The target, the His-Xaa-Ser system protein HxsD from Gammaproteobacteria: MTWPVTLKLDSAAYPLSVVQRAAYSLANTVAIQVGIETNQISLTAHPAEARLTLSPEQAHSLILQHLNDFALRDHINRETAGLREVLARAALAGCGVSQ

The starting binder, a nanobody: QVQLQESGGGLVQAGESLRLSCAASGGTSRSFHMGWFRQAPGKEREFVASISWDGTNIYAMDFVKGRFTISRDNSKNTLYLQMNSLKPEDTAVYYCAAHEGDEGTVLEDEYEYWGQGTQVTVSS

Modelled complex:
């Protein structure tokens, strides 16, 4: 594996918001360019200045780790959003307003 | 208060190049994520490309892949869009925009500061 590290992502599995969070979280480690297509997101990564000894394989693993972590968080947030709204409405209806 | 001023637009033939500039002033030392949007006649404004303050994150739509290059020069507080291999479909008003903050965005609604736009017309 050589630089730059490239990934092609299905945008249904990795929404742009997930990709943005992963790229931001890695800004001190890798410089990431994001290409946006209708059903696909492409990533192109180079080492950040402070990471001169980082290998392409290490970067690839870190990018996948962060993408999958944020994708899981996003999935959980979407699966629980309706429940959180129902609970918030129930709390307001039972007011008693407490902050 | 940030002020943005675009320049470099004009009339060109298909296949030619233009470089757009956006000078930022009044913004002080704050970090800005800056980008370019465009609006063709009768269409909604669409995202083209953006770049983070330190240049580590660049976002670009695929329709400009290989043809447009976004860059910035922080010593001059200036954002650039190099547009090569221009097509009539690229005819639009091009807007510079800035978002105050550390995170990148492609969403029009998240950009707080906008220039007045510069017209790019590409004839066949």
């Amino acid at each position: 594996m050589t630089w730059p590290v490239t990934l092609k992502l299905d945008s249904a599995a990795y929404p742009l918001s997930v990709v943005q969070r992963a790229a931001y979280s890695l800004a001190n480690t890798v410089a990431i360019q994001v290409g946006i297509e209708t059903n696909q997101i492409s990533l192109t990564a180079h080492p950040a200045e402070a990471r001169l000894t980082l290998s392409p394989e290490q970067a690839h693993s870190l990018i996948l780790q962060h993408l999958n972590d944020f994708a899981l968080r996003d999935h959980i947030n979407r699966e629980t959003a309706g429940l959180r709204e129902v609970l918030a409405r129930a709390a307001l209806a039972g007011c008693g307003v407490s902050q | 208060q940030v002020q943005l001023q675009e320049s470099g637009g004009g009339l060109v033939q298909a296949g030619e190049s233009l470089r757009l500039s956006c000078a930022a002033s009044g913004g002080t030392s704050r970090s800005f994520h800056m980008g370019w949007f465009r609006q063709a006649p009768g269409k909604e404004r669409e995202f083209v490309a953006s770049i983070s303050w330190d240049g580590t994150n660049i976002y670009a739509m695929d329709f400009v892949k290989g043809r447009f290059t976004i860059s910035r020069d922080n010593s001059k507080n200036t954002l650039y869009l190099q547009m090569n291999s221009l097509k009539p479909e690229d005819t639009a008003v091009y807007y510079c925009a800035a978002h105050e903050g550390d995170e990148g965005t492609v969403l029009e609604d998240e950009y707080e500061y906008w220039g007045q736009g510069t017209q790019v017309t590409v004839s066949s």

The site combined a helical surface of the target, including L16, Q20, A23, Y24 and A27, with a strand running from I32 to I36. The nanobody's CDR2 and the framework after it formed backbone hydrogen bonds along that strand, while CDR3 reached target L16, Y24 and I36. Numbering here is sequential along each chain and follows no antibody scheme. All structures and binding changes were computed predictions, and none was measured.

The first variant changed Y to L at position 59 of the binder, in CDR2, where the tyrosine lay against target L16, Q20 and V34. This substitution was expected to hurt binding, so the starting design remained the running best. The variant could not be placed reliably on the target. In this arrangement, leucine may have been too small to bridge helix and strand as the ring had.

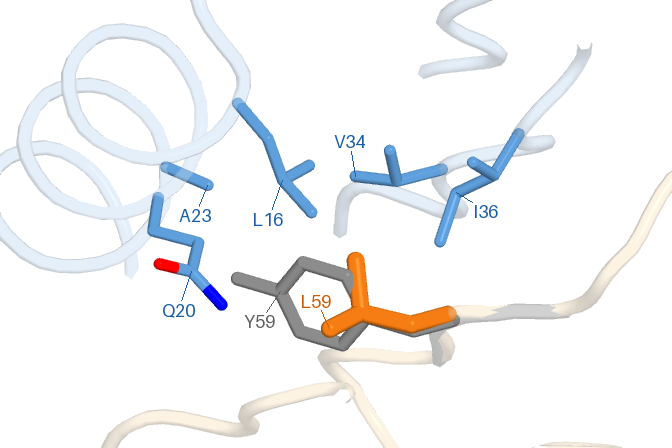
Y to L at position 59, laid onto the earlier pose, with the old side chain gray, the new one orange and target L16, Q20, A23, V34 and I36 blue. Dashes in these pictures mark polar contacts in a single prediction; a bond that most other predictions lack is treated as absent in the text.

Next came I to L at position 58. The isoleucine touched target Q33, and its backbone hydrogen-bonded to I32 and V34. Leucine was expected to hurt, and no dependable pose emerged. Isoleucine branches at its beta carbon, which favors an extended backbone, so moving the branch outward may have loosened the strand pairing.

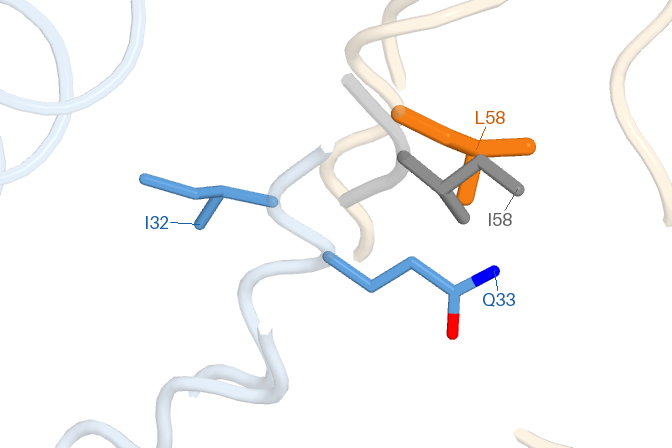
I to L at position 58, beside target I32 and Q33.

Binder N57, which rested on target A23, was the site of another substitution, N to Q at position 57. It was expected to help, and this variant became the running best. The glutamine packed against target Y24, suggesting that one extra methylene let the same amide chemistry reach a broader, aromatic surface.

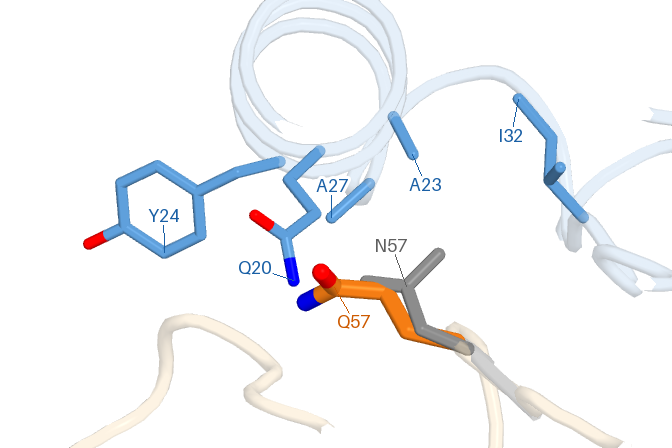
N to Q at position 57, near target A23, Y24 and A27.

On that background, Q to H at position 57 replaced the glutamine lying against target Y24. The change was expected to hurt badly. With no trustworthy pose to inspect, one can only suggest that a rigid imidazole fitted less easily than a flexible amide.

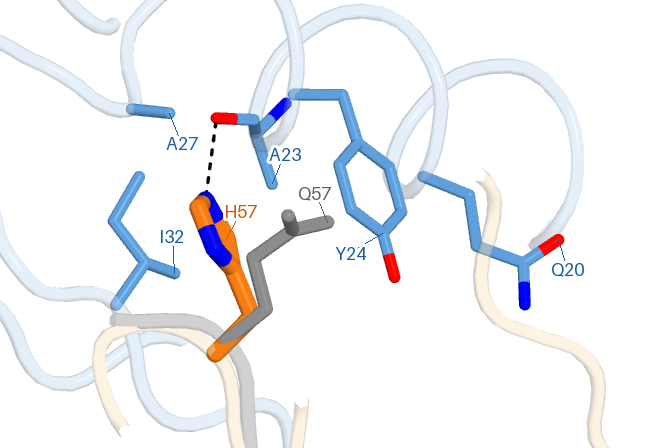
Q to H at position 57, with target A23, Y24 and A27.

Y to L at position 59 was then tried in the presence of Q57, where the tyrosine contacted target L16, Q20, V34 and I36. Here it was expected to hurt greatly, and the binder's placement became uncertain. Again, the likely cost was the loss of a large side chain spanning helix and strand.

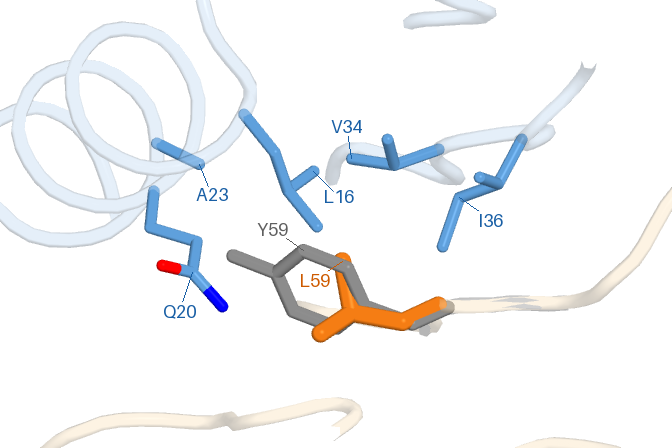
Y to L at position 59, laid onto the earlier pose among target L16, Q20, V34 and I36.

One variant combined Q to L at position 57, I to F at position 58 and T to S at position 105. The glutamine had touched target Y24, the isoleucine had paired with the strand beside Q33, and the CDR3 threonine had only grazed Q20. Together they were expected to hurt severely. No reliable complex was predicted, and the damage could not be assigned to any single substitution.

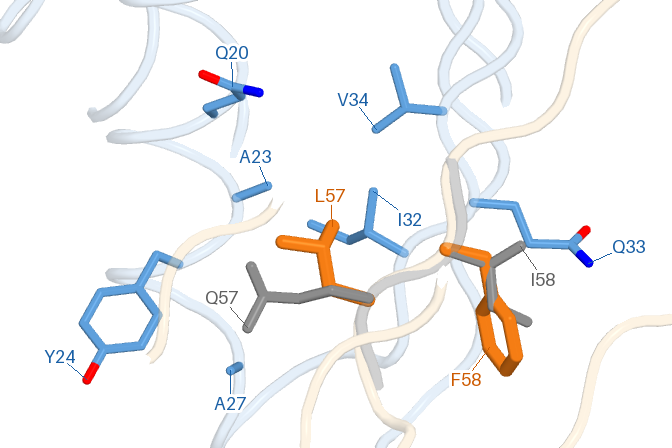
Q to L at position 57 and I to F at position 58, near target Y24, I32, Q33 and V34.

T to V at position 56 altered a residue that sat against target A31 and shared a backbone hydrogen bond with I32. Valine was expected to hurt, and it left the pose unresolved. The two side chains are nearly the same shape, so the threonine hydroxyl may have mattered, although its contacts did not show how.

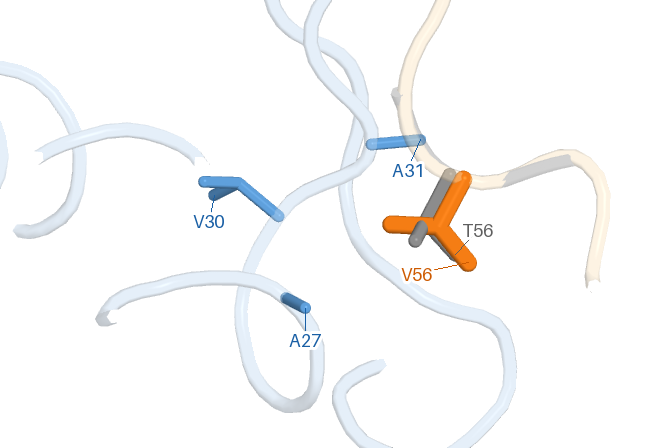
T to V at position 56, alongside target A27, V30 and A31.

I to F at position 58 was also made alone, at the residue that touched target Q33 and bonded through its backbone to I32 and V34. It was expected to hurt. The pose shifted, putting the phenylalanine against target L16, Q20, V34 and I36, the patch that binder Y59 had occupied. Binder Q57 now hydrogen-bonded to target Q33 and the V34 backbone, and binder D54 met Y24. However, binder T56 lost its hold on A31 and I32, and Q57 left Y24. The ring apparently found a suitable surface, but at a cost to its neighbors.

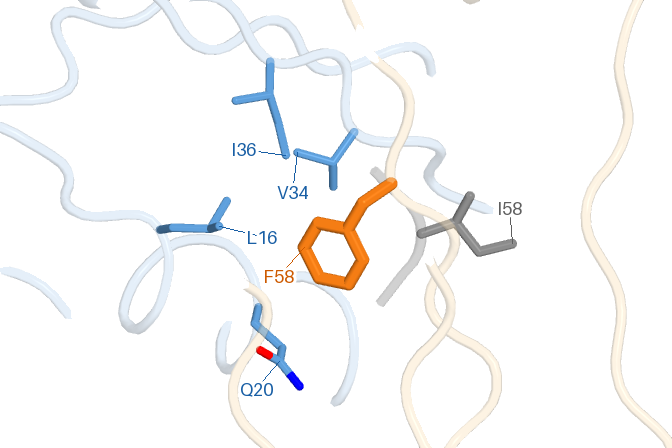
I to F at position 58, with the old binder laid onto the new pose by target L16, Q20, V34 and I36.

In CDR3, D to T at position 102 replaced an aspartate that leaned on target Y24. The substitution was expected to hurt, even though threonine kept that packing and added a hydrogen bond to Y24. The contacts did not explain the result. In general, a new hydrogen bond need not be a net gain, since both partners give up bonds to water.

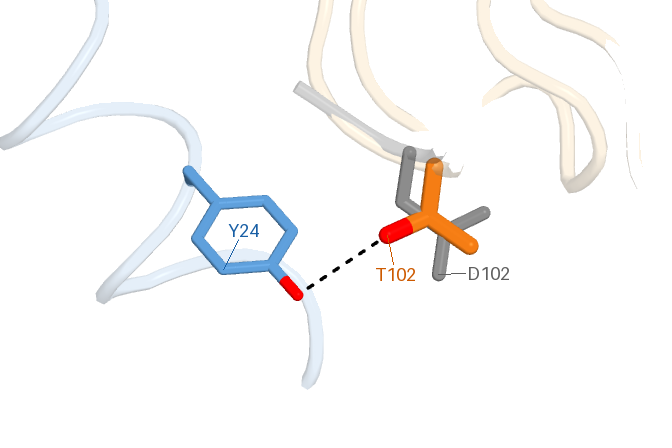
D to T at position 102, next to target Y24.

Further along the loop, V to Q at position 106 changed the residue touching target L16. This was expected to hurt a great deal, and no convincing placement was found. A longer, polar side chain was probably a poor partner for the hydrocarbon surface of a leucine.

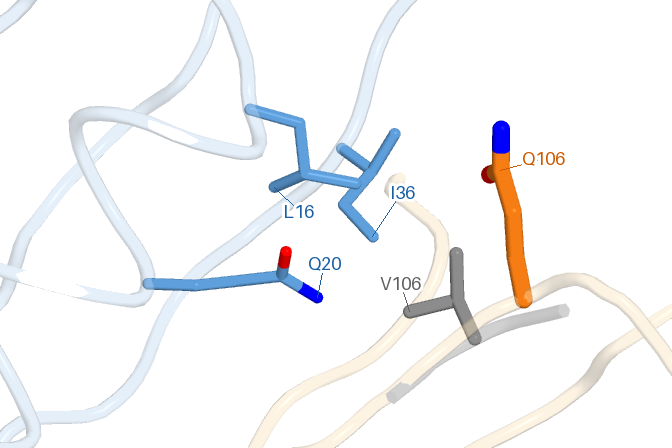
V to Q at position 106, laid onto the earlier pose near target L16, Q20 and I36.

Another variant joined D to R at position 54, I to F at position 58 and Y to L at position 59. The aspartate had made no lasting contact, the isoleucine had paired with target I32 and V34, and the tyrosine had covered L16, Q20, V34 and I36. The combination was expected to help greatly, and all three substitutions joined Q57 in the running best.

The binder had slid along the target strand. Its Q57 took over the backbone bond to I32 from T56 and left Y24 to pack against and hydrogen-bond with Q33. Binder F58 lay on target Q20, V34 and I36, L59 touched Q33 and paired with the backbone of V34 and I36, and R54 reached A27. The substitutions at 58 and 59 had each been unfavorable alone. A plausible reading is that the patch between helix and strand had room for one aromatic ring: leucine alone removed it, phenylalanine alone created a competitor, and together they allowed a handover. Arginine's share could not be separated in this variant.

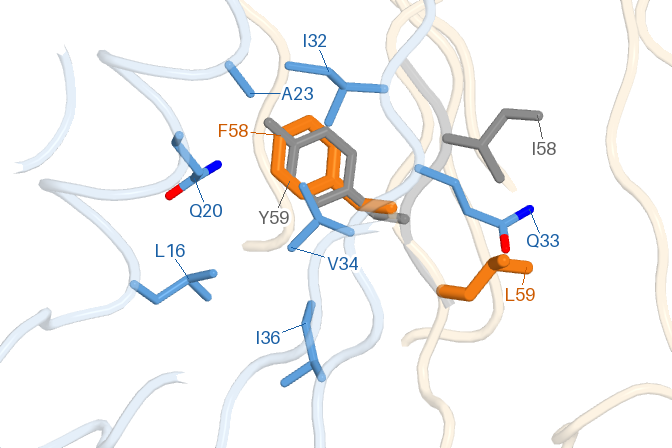
Y to L at position 59 and I to F at position 58, with target Q20, Q33, V34 and I36.

F to I at position 58 then restored the original residue in place of the ring on target Q20, V34 and I36. The reversal was expected to hurt sharply. Isoleucine resumed its old contact with Q33 and its backbone bonds to I32 and V34, while binder M61 touched I36. This suggested that the shifted pairing depended on F58, and that having no ring at either 58 or 59 was costly.

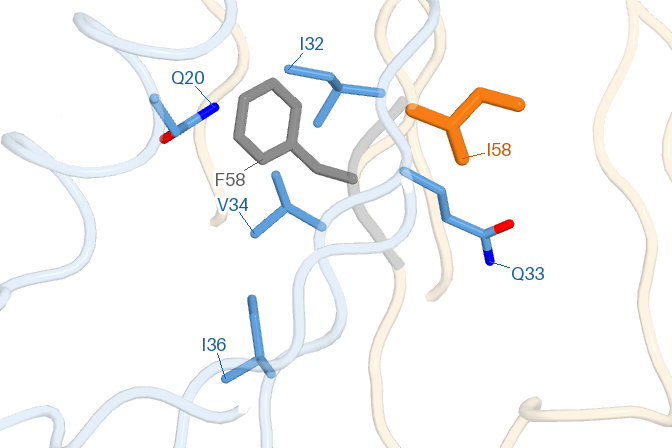
F to I at position 58, among target Q20, I32, Q33, V34 and I36.

R to N at position 54 shortened the side chain resting on target A27 and removed its charge. It too was expected to hurt greatly. Asparagine touched both Y24 and A27, and binder E103 gained a salt bridge to target R21, while F58 lost contact with I36. Arginine therefore seemed important in this background, but these contacts did not account for so large an effect.

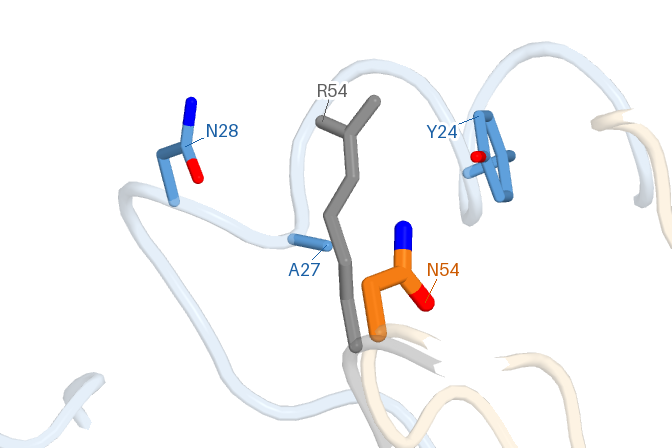
R to N at position 54, beside target Y24, A27 and N28.

T to G at position 105 removed a side chain from a residue that only brushed target Q20. The substitution was expected to help and was carried into the running best. Glycine still had little contact with Q20, but H33 in the binder's CDR1 now packed against target Y24, and F58 lost its contact with I36. The benefit was probably indirect, with a smaller, more flexible residue letting the loops settle around the helix.

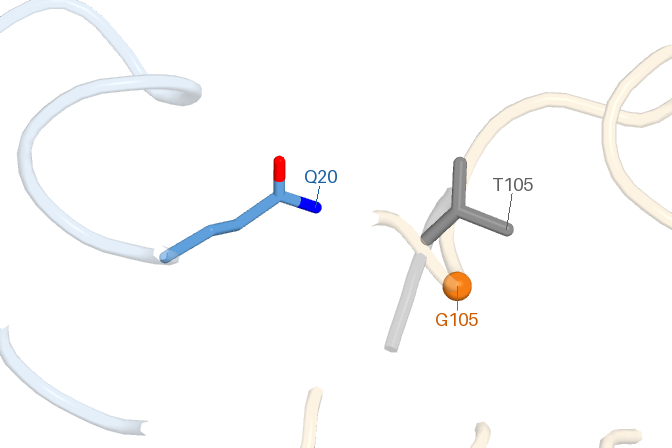
T to G at position 105, near target Q20.

Q to Y at position 57 came next. By now the glutamine paired with the backbone of target I32 and V34, and both touched and hydrogen-bonded to Q33. Tyrosine was expected to hurt severely, and the complex could not be modelled with confidence. As with histidine in the earlier pose, a rigid ring may have been hard to accommodate.

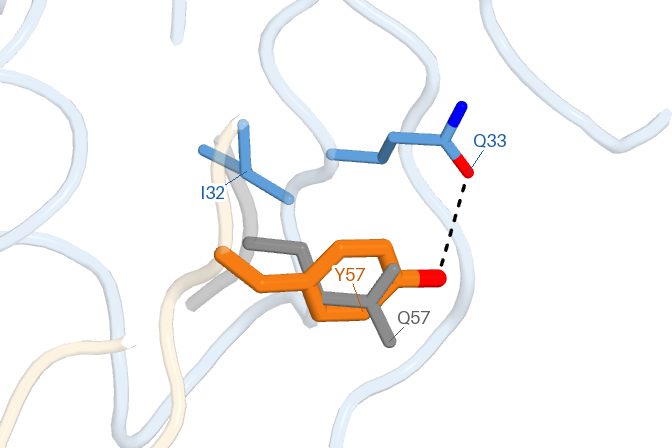
Q to Y at position 57, by target I32 and Q33.

A further variant carried F to M at position 58, D to E at position 102 and G to R at position 104. The phenylalanine had contacted target Q20, Y24 and V34, the aspartate had skimmed Y24, and the glycine backbone had hydrogen-bonded to Q20 and Y24. This set was expected to hurt. Methionine lay on L16, Q20 and V34, glutamate on Y24 and arginine on Q20, while binder V106 lost I36. The glycine's hydrogen bonds were gone, and the arginine sat near the like charge of target R21. Either could have contributed, as could the missing ring.

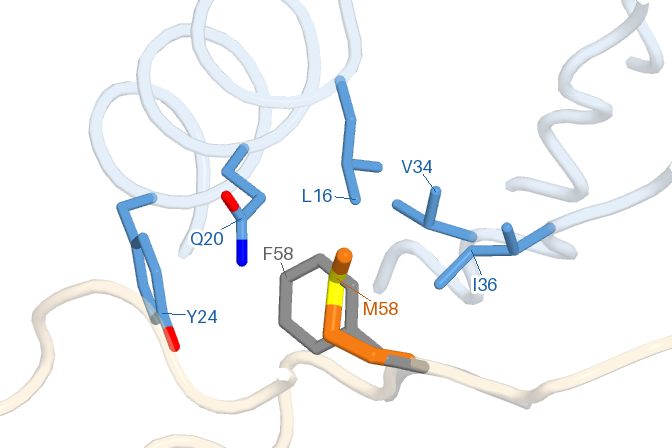
F to M at position 58, with target L16, Q20, Y24 and V34.

Q to I at position 57 exchanged the amide beside target Q33 for a branched hydrocarbon. It was expected to leave binding about the same, and the running best kept glutamine. Isoleucine preserved the backbone bonds to I32 and V34 and the packing on Q33, although the hydrogen bond to Q33 vanished and binder T56 lost contact with A23. In this pose, strand pairing seemed to matter more than the side-chain bond.

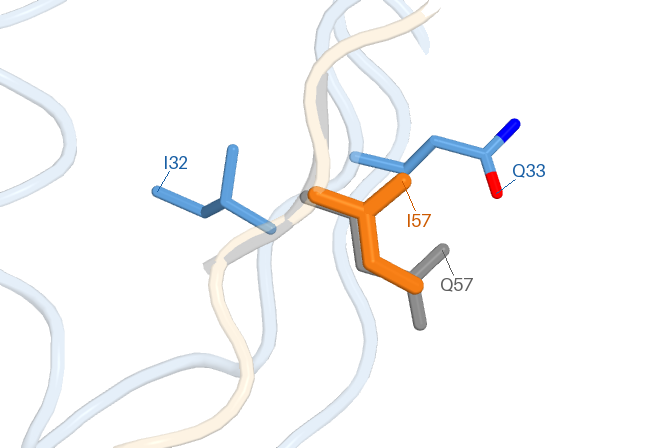
Q to I at position 57, next to target I32 and Q33.

F to S at position 58 put a small polar residue in place of the ring against target Q20, Y24 and V34. Serine was expected to hurt greatly. It hydrogen-bonded to Q20, and binder F47 picked up I36, but the ring's packing disappeared, as did a hydrogen bond from binder H33 to Y24. The new polar contact apparently could not replace a broad buried surface.

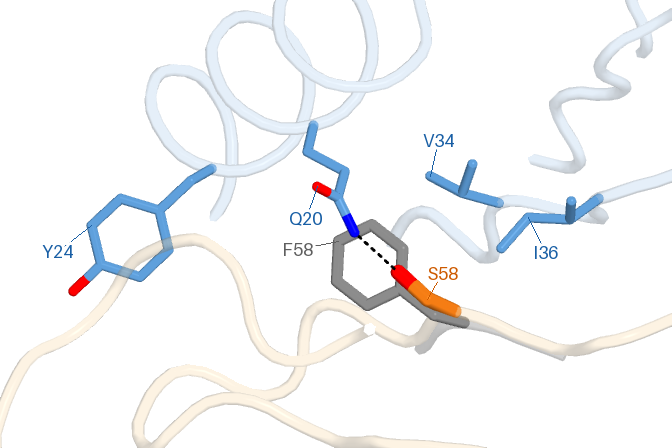
F to S at position 58, among target Q20, Y24, V34 and I36.

G to H at position 104 added a side chain where the binder's backbone bonded to target Q20 and Y24. This was expected to hurt. The bond to Y24 survived but the one to Q20 did not, perhaps because a bulky residue kept the loop from approaching as closely. That would also fit the earlier variant with arginine here.

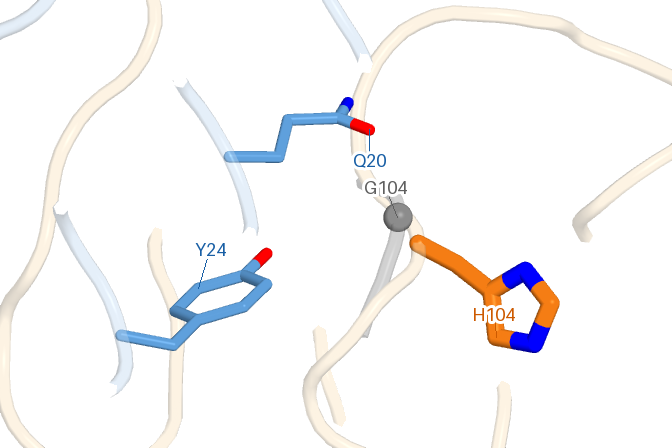
G to H at position 104, beside target Q20 and Y24.

The best design overall carried R54, Q57, F58, L59 and G105. Its interface was modelled with confidence, and it was predicted to bind far better than the start.

Its sequence: QVQLQESGGGLVQAGESLRLSCAASGGTSRSFHMGWFRQAPGKEREFVASISWRGTQFLAMDFVKGRFTISRDNSKNTLYLQMNSLKPEDTAVYYCAAHEGDEGGVLEDEYEYWGQGTQVTVSS

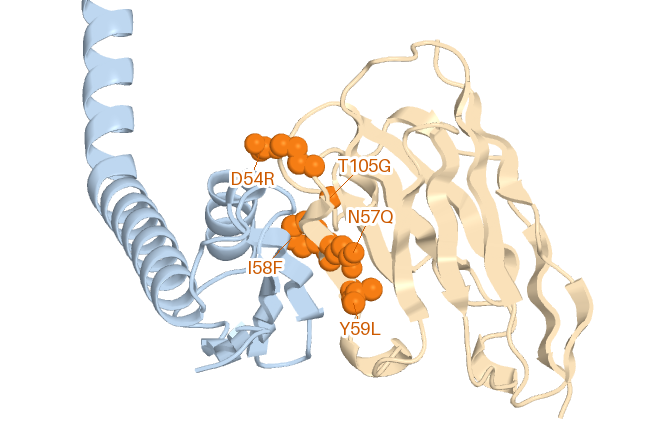
The whole final complex, with the target pale blue, the binder pale orange and the side chains that differ from the start as orange spheres.

The predictions favored a binder that paired its backbone with target I32, V34 and I36, here through positions 57, 59 and 61, and set an aromatic ring between that strand and the helix. F58 filled that role best when accompanied by L59 and R54, so these positions were best chosen together. Position 57 accepted glutamine or isoleucine, and arginine was strongly preferred to asparagine at 54, beside target A27. Along the helix, the favored design used glycine at 104 for backbone bonds to Q20 and Y24, glycine at 105, H33 against Y24 and a hydrophobic valine at 106 against L16 and I36. In the earlier pose, binder T56 and D102 were also better left alone. The predictions argued against rings at 57, bulk at 104, a long polar side chain at 106 and, most consistently, leaving both 58 and 59 without an aromatic ring.